The target is a DUF1937 domain-containing protein from Halodesulfovibrio.

Target sequence: MLNIYLTCPYTYSDKSICREQFDVAAQLASQVIASGELIFSPVLLGHPIILQHTSFPTTSYEEWALSAWEKIRHQAESLHSWADALLVVDLEGTSECTQVQLDIALFRKAEKPVRFVKPTHVQNQLVTLLEELKRSKLSRL

Starting nanobody, numbered sequentially along the chain: QVQLQESGGGLVQAGGSLRLSCAASGSTIRDNVVTWYRQAPGKQREWVATMYDEDQINYASSVEGRFTLSRDNAKNTVYLQMNSLKPEDTAVYYCNLIVGYTQYWGQGTQVTVSS

Modelled complex:
């Protein structure tokens, strides 16, 4: 069983863009779960929490979202050691995304595999990638 | 324990240059991953560049060709040489060191580029 960390760009300042980013992450995470593996993603944890801004009417959305996202990313830091591999959702602008670059750097420093996954991957292609990662985990090389 | 101190920021005219320094204590720069980030007021933090090794350095497209990462292992310090500065480069610059699974951050140094 693999512990998968899924990283994705998340533009909390634009509600329509961040919803789209969340939806892509959720779809890929569902395929990881269906394949029998475990998943964590800061976007999947954070998006529903950030949407609760209406419960805090004296704080601007931008102020709330920034504070919440930073705390969620801080909580996510402990999951890097838990994870066996990093899956990067390959969207336009992903290579320039701060959160993605931080996650890549952490996994490469820990000598853990990093793999890029396009939103249009069919389920069979993701299953093949996960089987490759399982073989790599079982190998000492 | 592990501490990072950035320095070298300041006010400079567009087209000018600055060199930022990140001095580490409690861990070595040579054996670890060093990253520079920047943050302008009211904006999300932006990745600038990562040094995995002396010959494995990645830059954001917005700074490639203008910024150069280097290190001095004897001084345990990383340098960010910033040339052809633009007003859009105005931000607080943060040094980040990754040791194992732990990140360490400096306090930041302000860079202001006037037009």
């Amino acid at each position: 069983m693999l512990n998968i960390y899924l990283t994705c760009p998340y533009t909390y300042s634009d509600k329509s863009i961040c919803r789209e980013q969340f939806d892509v992450a959720a779809q890929l995470a569902s395929q990881v779960i269906a394949s029998g593996e475990l998943i964590f993603s800061p976007v999947l944890l954070g998006h529903p929490i950030i949407l609760q801004h209406t419960s805090f009417p004296t704080t601007s959305y931008e102020e709330w979202a920034l504070s919440a996202w930073e705390k969620i990313r801080h909580q996510a830091e402990s999951l890097h050691s838990w994870a066996d591999a990093l899956l990067v959702v390959d969207l336009e602008g992903t290579s320039e995304c701060t959160q993605v670059q931080l996650d890549i750097a952490l996994f490469r420093k820990a000598e853990k595999p990093v793999r890029f996954v396009k939103p249009t991957h069919v389920q069979n292609q993701l299953v093949t990638l996960l089987e490759e990662l399982k073989r790599s985990k079982l190998s000492r090389l | 324990q592990v501490q990072l101190q950035e320095s070298g920021g300041g006010l400079v005219q567009a087209g000018g240059s600055l060199r930022l320094s990140c001095a580490a204590s409690g861990s070595t720069i040579r054996d670890n991953v060093v990253t520079w980030y920047r943050q302008a007021p009211g904006k999300q933090r932006e990745w600038v560049a990562t040094m995995y090794d002396e010959d494995q350095i990645n830059y954001a497209s917005s700074v490639e060709g203008r910024f150069t990462l280097s290190r001095d292992n004897a001084k345990n310090t990383v340098y960010l040489q910033m040339n052809s500065l633009k007003p859009e480069d105005t931000a607080v610059y943060y040094c980040n060191l990754i040791v194992g699974y732990t990140q360490y951050w400096g306090q930041g140094t302000q860079v202001t580029v006037s037009s």

All structures and outcomes here are computed, and none is an experimental measurement.

## Candidate 1: Asn32Gly

In the binder's CDR1, Asn32 hydrogen-bonds to the target's Lys109. The predicted effect of Asn32Gly is negative, and the model cannot place the nanobody reliably. Glycine has no side chain to offer the lysine and may also loosen the loop. The starting design remains the parent, the best design so far.

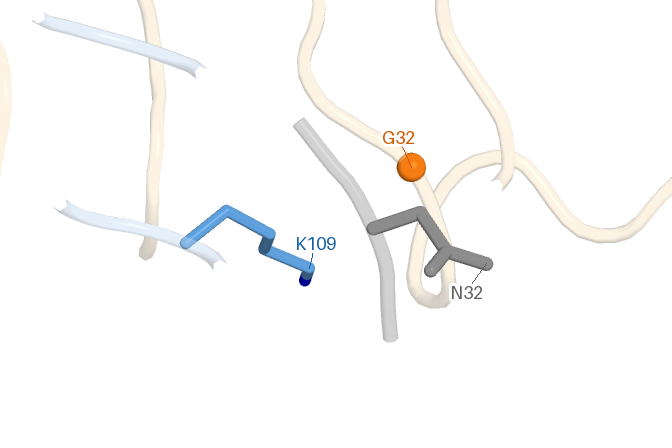
Asn32Gly beside Lys109, with the old side chain gray, the new one orange and target residues blue. Throughout, dashed lines are the polar contacts of just the one model drawn; the text goes by what most predictions agree on, which may be fewer bonds.

## Candidate 2: Tyr52Phe + Tyr101Arg

The binder's Tyr52, in CDR2, rests against target Ala105 and Arg108. Its Tyr101, in CDR3, contacts His80, Ser81, Ala110 and Lys112, hydrogen-bonding to the last. The pair is predicted to destabilize the complex, leaving its arrangement uncertain. Arginine may be repelled by Lys112, though the lost hydroxyl at 52 could also matter.

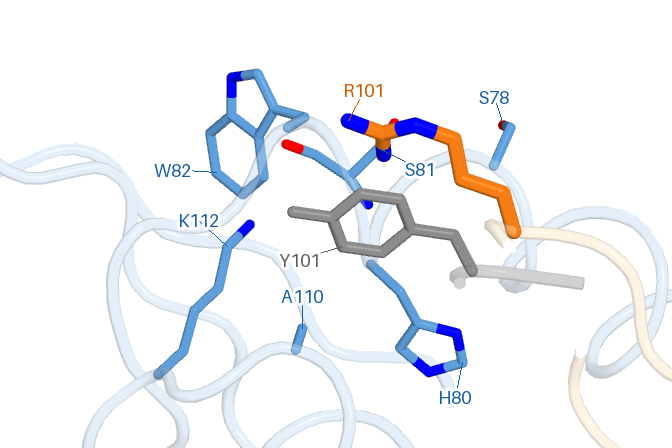
Tyr101Arg overlaid on the parent's pose, with target Ser78, His80, Ser81, Trp82, Ala110 and Lys112.

## Candidate 3: Asn32Gln + Gly100Tyr

Binder Asn32 hydrogen-bonds to target Lys109, which Gly100 in CDR3 only grazes. This candidate is less likely to bind, by the model, and has no dependable placement. Both substitutions add bulk near one lysine, so crowding is plausible.

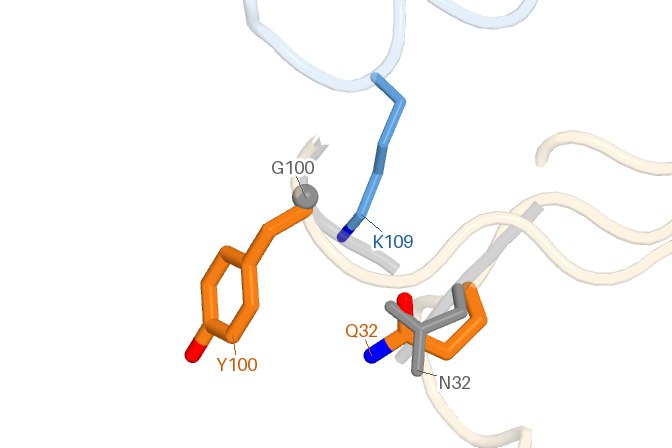
Gly100Tyr and Asn32Gln overlaid on the parent's pose, near target Lys109.

## Candidate 4: Gly100Asp + Tyr101Phe + Gln103Glu

All three sit in CDR3. Gly100 brushes target Lys109, Tyr101 occupies the His80 and Lys112 patch, and Gln103 hydrogen-bonds to Glu77 while touching Leu102 and Leu106. The result is a predicted loss with no clear binding mode. Glu103 may repel Glu77, and phenylalanine lacks the hydroxyl that could bond to Lys112. The starting design is still the parent.

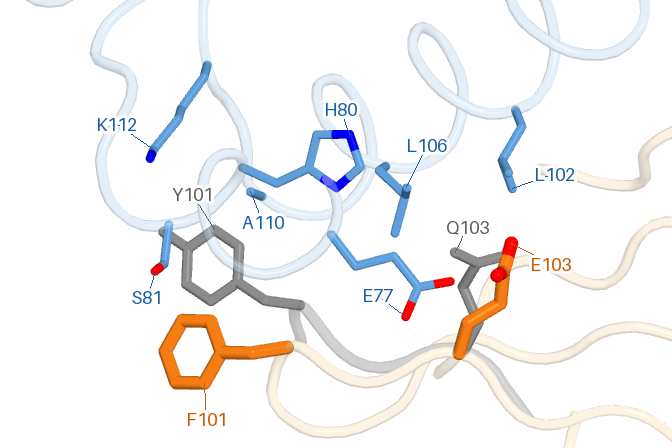
Tyr101Phe and Gln103Glu overlaid on the parent's pose, with target residues including Glu77, His80, Leu102 and Lys112.

## Candidate 5: Val33Ile + Asn58Asp

Val33 in CDR1 lies against target Lys109, and Asn58 in CDR2 just reaches Arg108. Together the substitutions bring a large predicted gain, and this becomes the parent.

Ile33 contacts both Ala105 and Lys109, while Asp58 forms a salt bridge with Arg108. Extra nonpolar contact and charge pairing probably help, though their shares cannot be separated.

The nanobody also shifts. Its Tyr37 gains contact with target Gln101, its Tyr52 reaches Lys109, and its Gln44 trades Tyr12 for Glu96. Binder Asp31 and Asn32 lose their hydrogen bonds to Lys109.

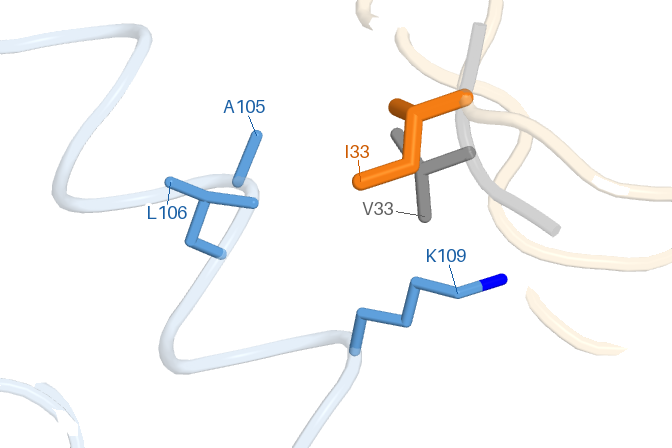
Val33Ile with target Ala105, Leu106 and Lys109.

## Candidate 6: Gln56Lys

Gln56 in CDR2 hydrogen-bonds to the backbone of target Arg108. The substitution is predicted to be beneficial and is carried forward. Lys56 keeps that bond and also lies against the arginine. Despite their like charges, lysine's long chain seems to add useful contact while its tip reaches the backbone.

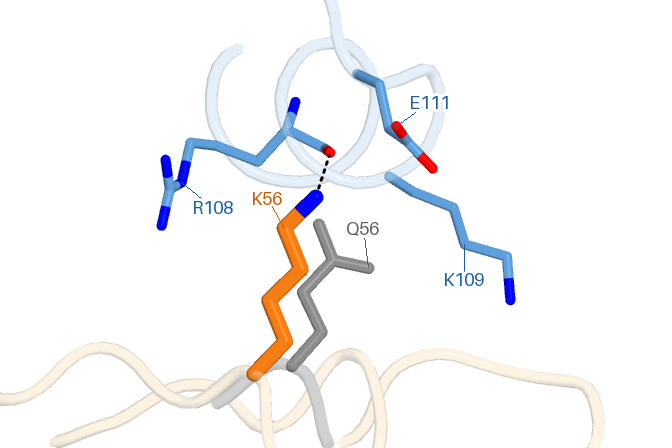
Gln56Lys with target Arg108, Lys109 and Glu111.

## Candidate 7: Ile98Leu + Tyr101Trp

In the shifted pose, Ile98 in CDR3 touches target Leu102. Binder Tyr101 now sits against Glu77, His80 and Leu106 and hydrogen-bonds to the Glu77 backbone. The predicted effect is strongly negative, with no trustworthy pose, so the parent stands. Both replacements are hydrophobic, which suggests a problem of shape: leucine branches differently, and tryptophan needs more room.

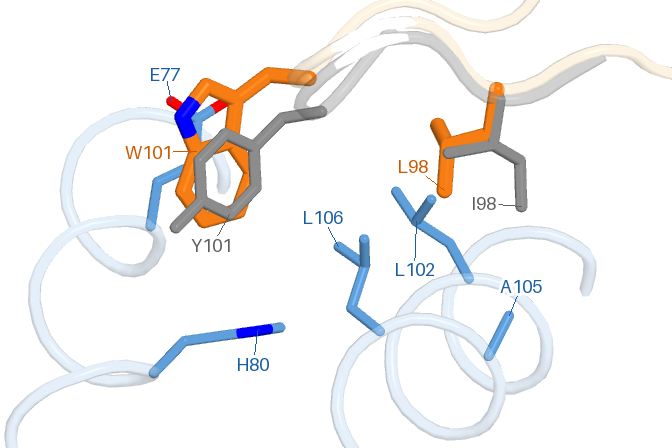
Tyr101Trp and Ile98Leu overlaid on the parent's pose, with target Glu77, His80, Leu102, Ala105 and Leu106.

## Candidate 8: Tyr52Phe + Lys56His

Binder Tyr52 spans target Ala105, Arg108 and Lys109, while Lys56 leans on Arg108 and bonds to its backbone. The model finds this pair far less likely to bind and cannot settle on an arrangement. Histidine may be too short to reach that backbone. Phe52 has now appeared in two losses, but never alone.

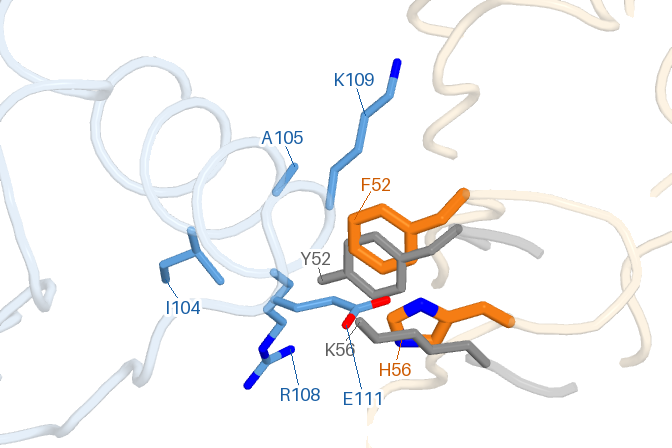
Tyr52Phe and Lys56His with target Ile104, Ala105, Arg108, Lys109 and Glu111.

## Candidate 9: Asn32Trp + Asp58Trp + Tyr101Ser

On the binder, Asn32 now only skims target Lys109, Asp58 pairs with Arg108, and Tyr101 covers Glu77, His80 and Leu106. A large predicted loss follows, and the placement becomes uncertain. Removing both the salt bridge and the ring at 101 could explain it, as could accommodating two tryptophans.

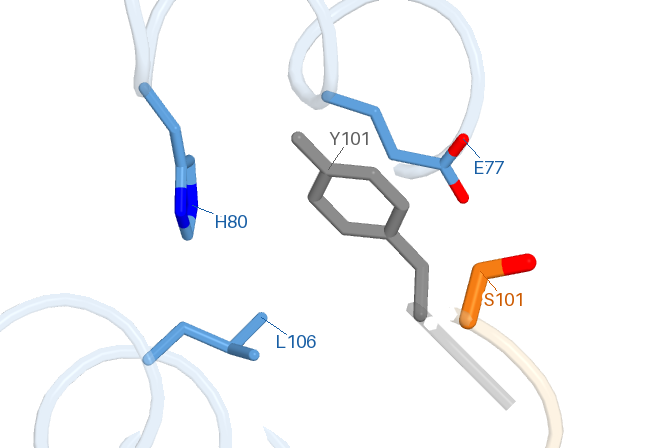
Tyr101Ser overlaid on the parent's pose, with target Glu77, His80 and Leu106.

## Candidate 10: Thr50Phe + Ile98Lys + Gln103Val

Thr50 in CDR2 lightly touches target Ala105. Binder Ile98 and Gln103 both contact Leu102, and Gln103 also bonds to the Thr98 backbone. The combination is predicted to be highly deleterious, yielding no reliable complex. Lysine brings charge to a nonpolar contact, valine cannot make glutamine's hydrogen bond, and phenylalanine may crowd Ala105.

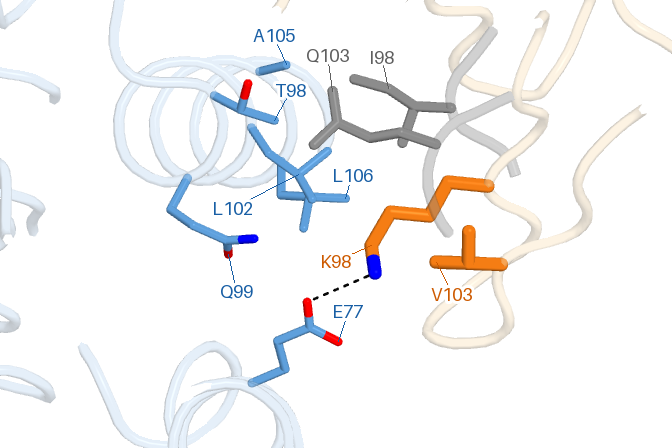
Ile98Lys and Gln103Val with target residues including Thr98, Leu102 and Leu106.

## Candidate 11: Ile98Val + Tyr101Phe

Binder Ile98 meets target Leu102, and Tyr101 bonds to the Glu77 backbone beside His80 and Leu106. These substitutions are predicted to destabilize the complex severely, and its geometry is unresolved. Each removes very little, a methyl group or a hydroxyl, and the contacts do not reveal which matters.

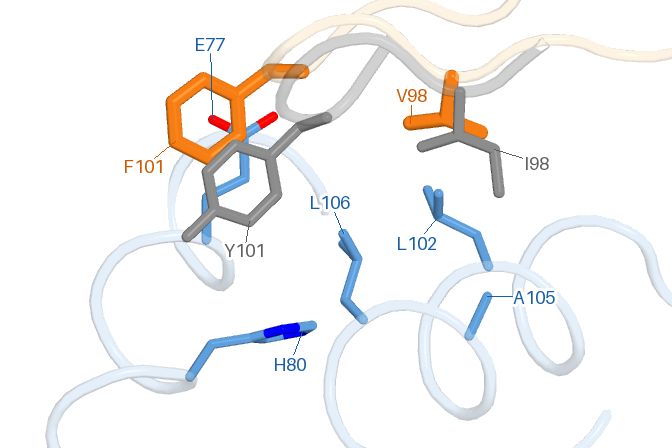
Tyr101Phe and Ile98Val overlaid on the parent's pose, with target Glu77, His80, Leu102, Ala105 and Leu106.

## Candidate 12: Asp58Gln + Ile98Met

Binder Asp58 makes the salt bridge to target Arg108, and Ile98 rests on Leu102. The predicted effect is sharply negative, with no convincing placement. Neutral glutamine gives up the charge pair, and flexible methionine may fit less snugly than isoleucine. Candidate 6 remains the parent.

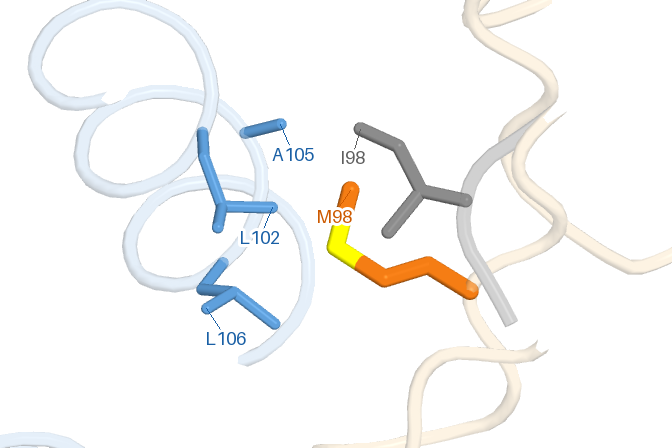
Ile98Met with target Leu102, Ala105 and Leu106.

## Candidate 13: Tyr52Ile + Asp53Ser + Tyr101Phe

Binder Tyr52 touches target Ala105, Arg108 and Lys109, while neighboring Asp53 has no lasting contact. Tyr101 lies on Glu77, His80 and Leu106, with its bond to the Glu77 backbone. The trio is predicted to stabilize the complex and becomes the parent.

Ile52 retains Arg108 and Lys109, Ser53 makes no consistent contact, and Phe101 keeps the packing without the hydrogen bond. These contacts do not explain the gain. They do suggest that the hydroxyl at 101 is dispensable, casting suspicion on Val98 in candidate 11.

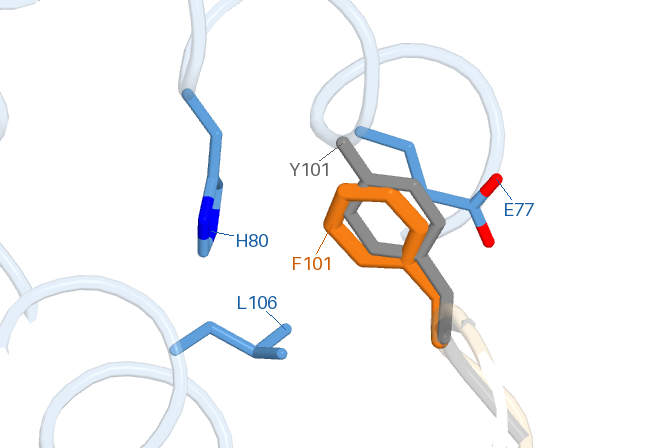
Tyr101Phe with target Glu77, His80 and Leu106.

## Candidate 14: Phe101Val

The binder's Phe101 contacts target Glu77, His80 and Leu106. Valine here is a predicted loss and is not kept. It reaches only Glu77, and binder Gln103 loses its bond to the target's Thr98 backbone. The ring apparently spans a patch too wide for valine and may help position CDR3.

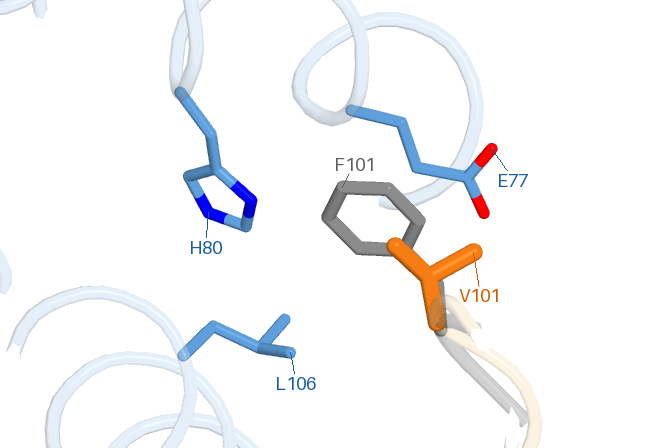
Phe101Val with target Glu77, His80 and Leu106.

## Candidate 15: Ile33Asn + Ile52Asn

Binder Ile33 sits on target Ala105 and Lys109, and Ile52 on Arg108 and Lys109. By the model, this candidate is much less likely to bind and lacks a well-defined pose. Arginine and lysine have nonpolar stems, which isoleucine probably covers better than polar asparagine does.

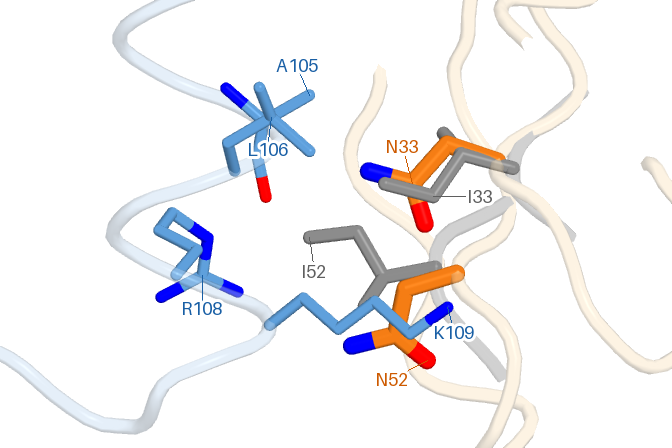
Ile33Asn and Ile52Asn overlaid on the parent's pose, with target Ala105, Leu106, Arg108 and Lys109.

## Candidate 16: Ile33Tyr + Phe101Val

Binder Ile33 contacts target Ala105 and Lys109, while Phe101 covers Glu77, His80 and Leu106. The pair is predicted to be strongly deleterious, and no reliable arrangement emerges. Val101 alone caused a smaller loss, so Tyr33 probably adds to the damage, perhaps through its bulk.

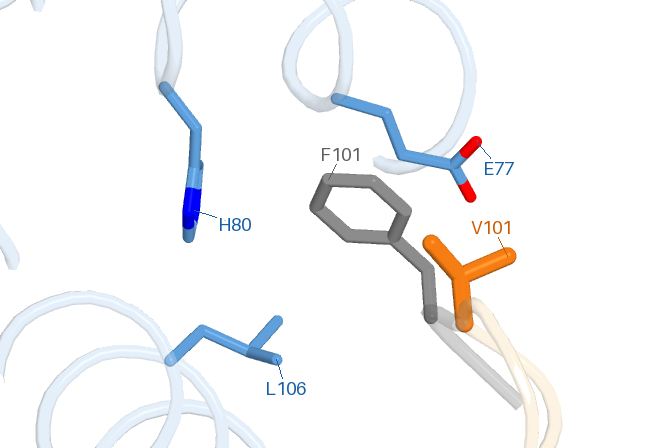
Phe101Val overlaid on the parent's pose, with target Glu77, His80 and Leu106.

## What the target wants

The best design is candidate 13, carrying Val33Ile + Tyr52Ile + Asp53Ser + Gln56Lys + Asn58Asp + Tyr101Phe. It has a confidently modelled interface and a large predicted gain over the start.

Final sequence: QVQLQESGGGLVQAGGSLRLSCAASGSTIRDNIVTWYRQAPGKQREWVATMISEDKIDYASSVEGRFTLSRDNAKNTVYLQMNSLKPEDTAVYYCNLIVGFTQYWGQGTQVTVSS

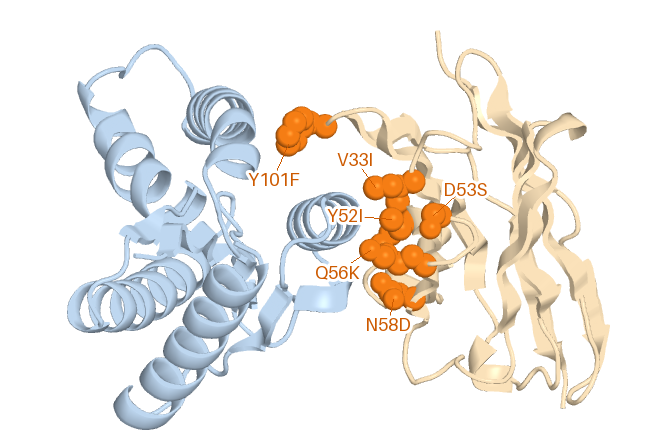
The final complex, with the target pale blue, the binder pale orange and side chains that differ from the start as orange spheres.

Around target Ala105, Arg108 and Lys109, the predictions favor medium-sized hydrophobic side chains at binder positions 33 and 52, an aspartate at 58 to pair with Arg108, and a lysine at 56 to reach its backbone. Binder Asp31 again makes a backbone hydrogen bond to Lys109 in the final design.

In CDR3, they favor a phenylalanine-sized ring at 101 across target Glu77, His80 and Leu106. Binder Ile98 and Gln103 sit against Leu102, with the glutamine bonding to the Thr98 backbone. In the framework, Tyr37, Trp47 and Trp105 together cover target Thr98 and Gln101, and Trp47 makes a backbone-to-backbone bond with Ser95, though none of these binder residues was varied.

The clearest predicted warning is against shrinking the ring at 101. With less certainty, because the substitutions came in groups, the predictions also argue against replacing Ile98 or Gln103, removing the charge at 58, placing asparagine at 33 and 52, or putting a bulky ring at 33.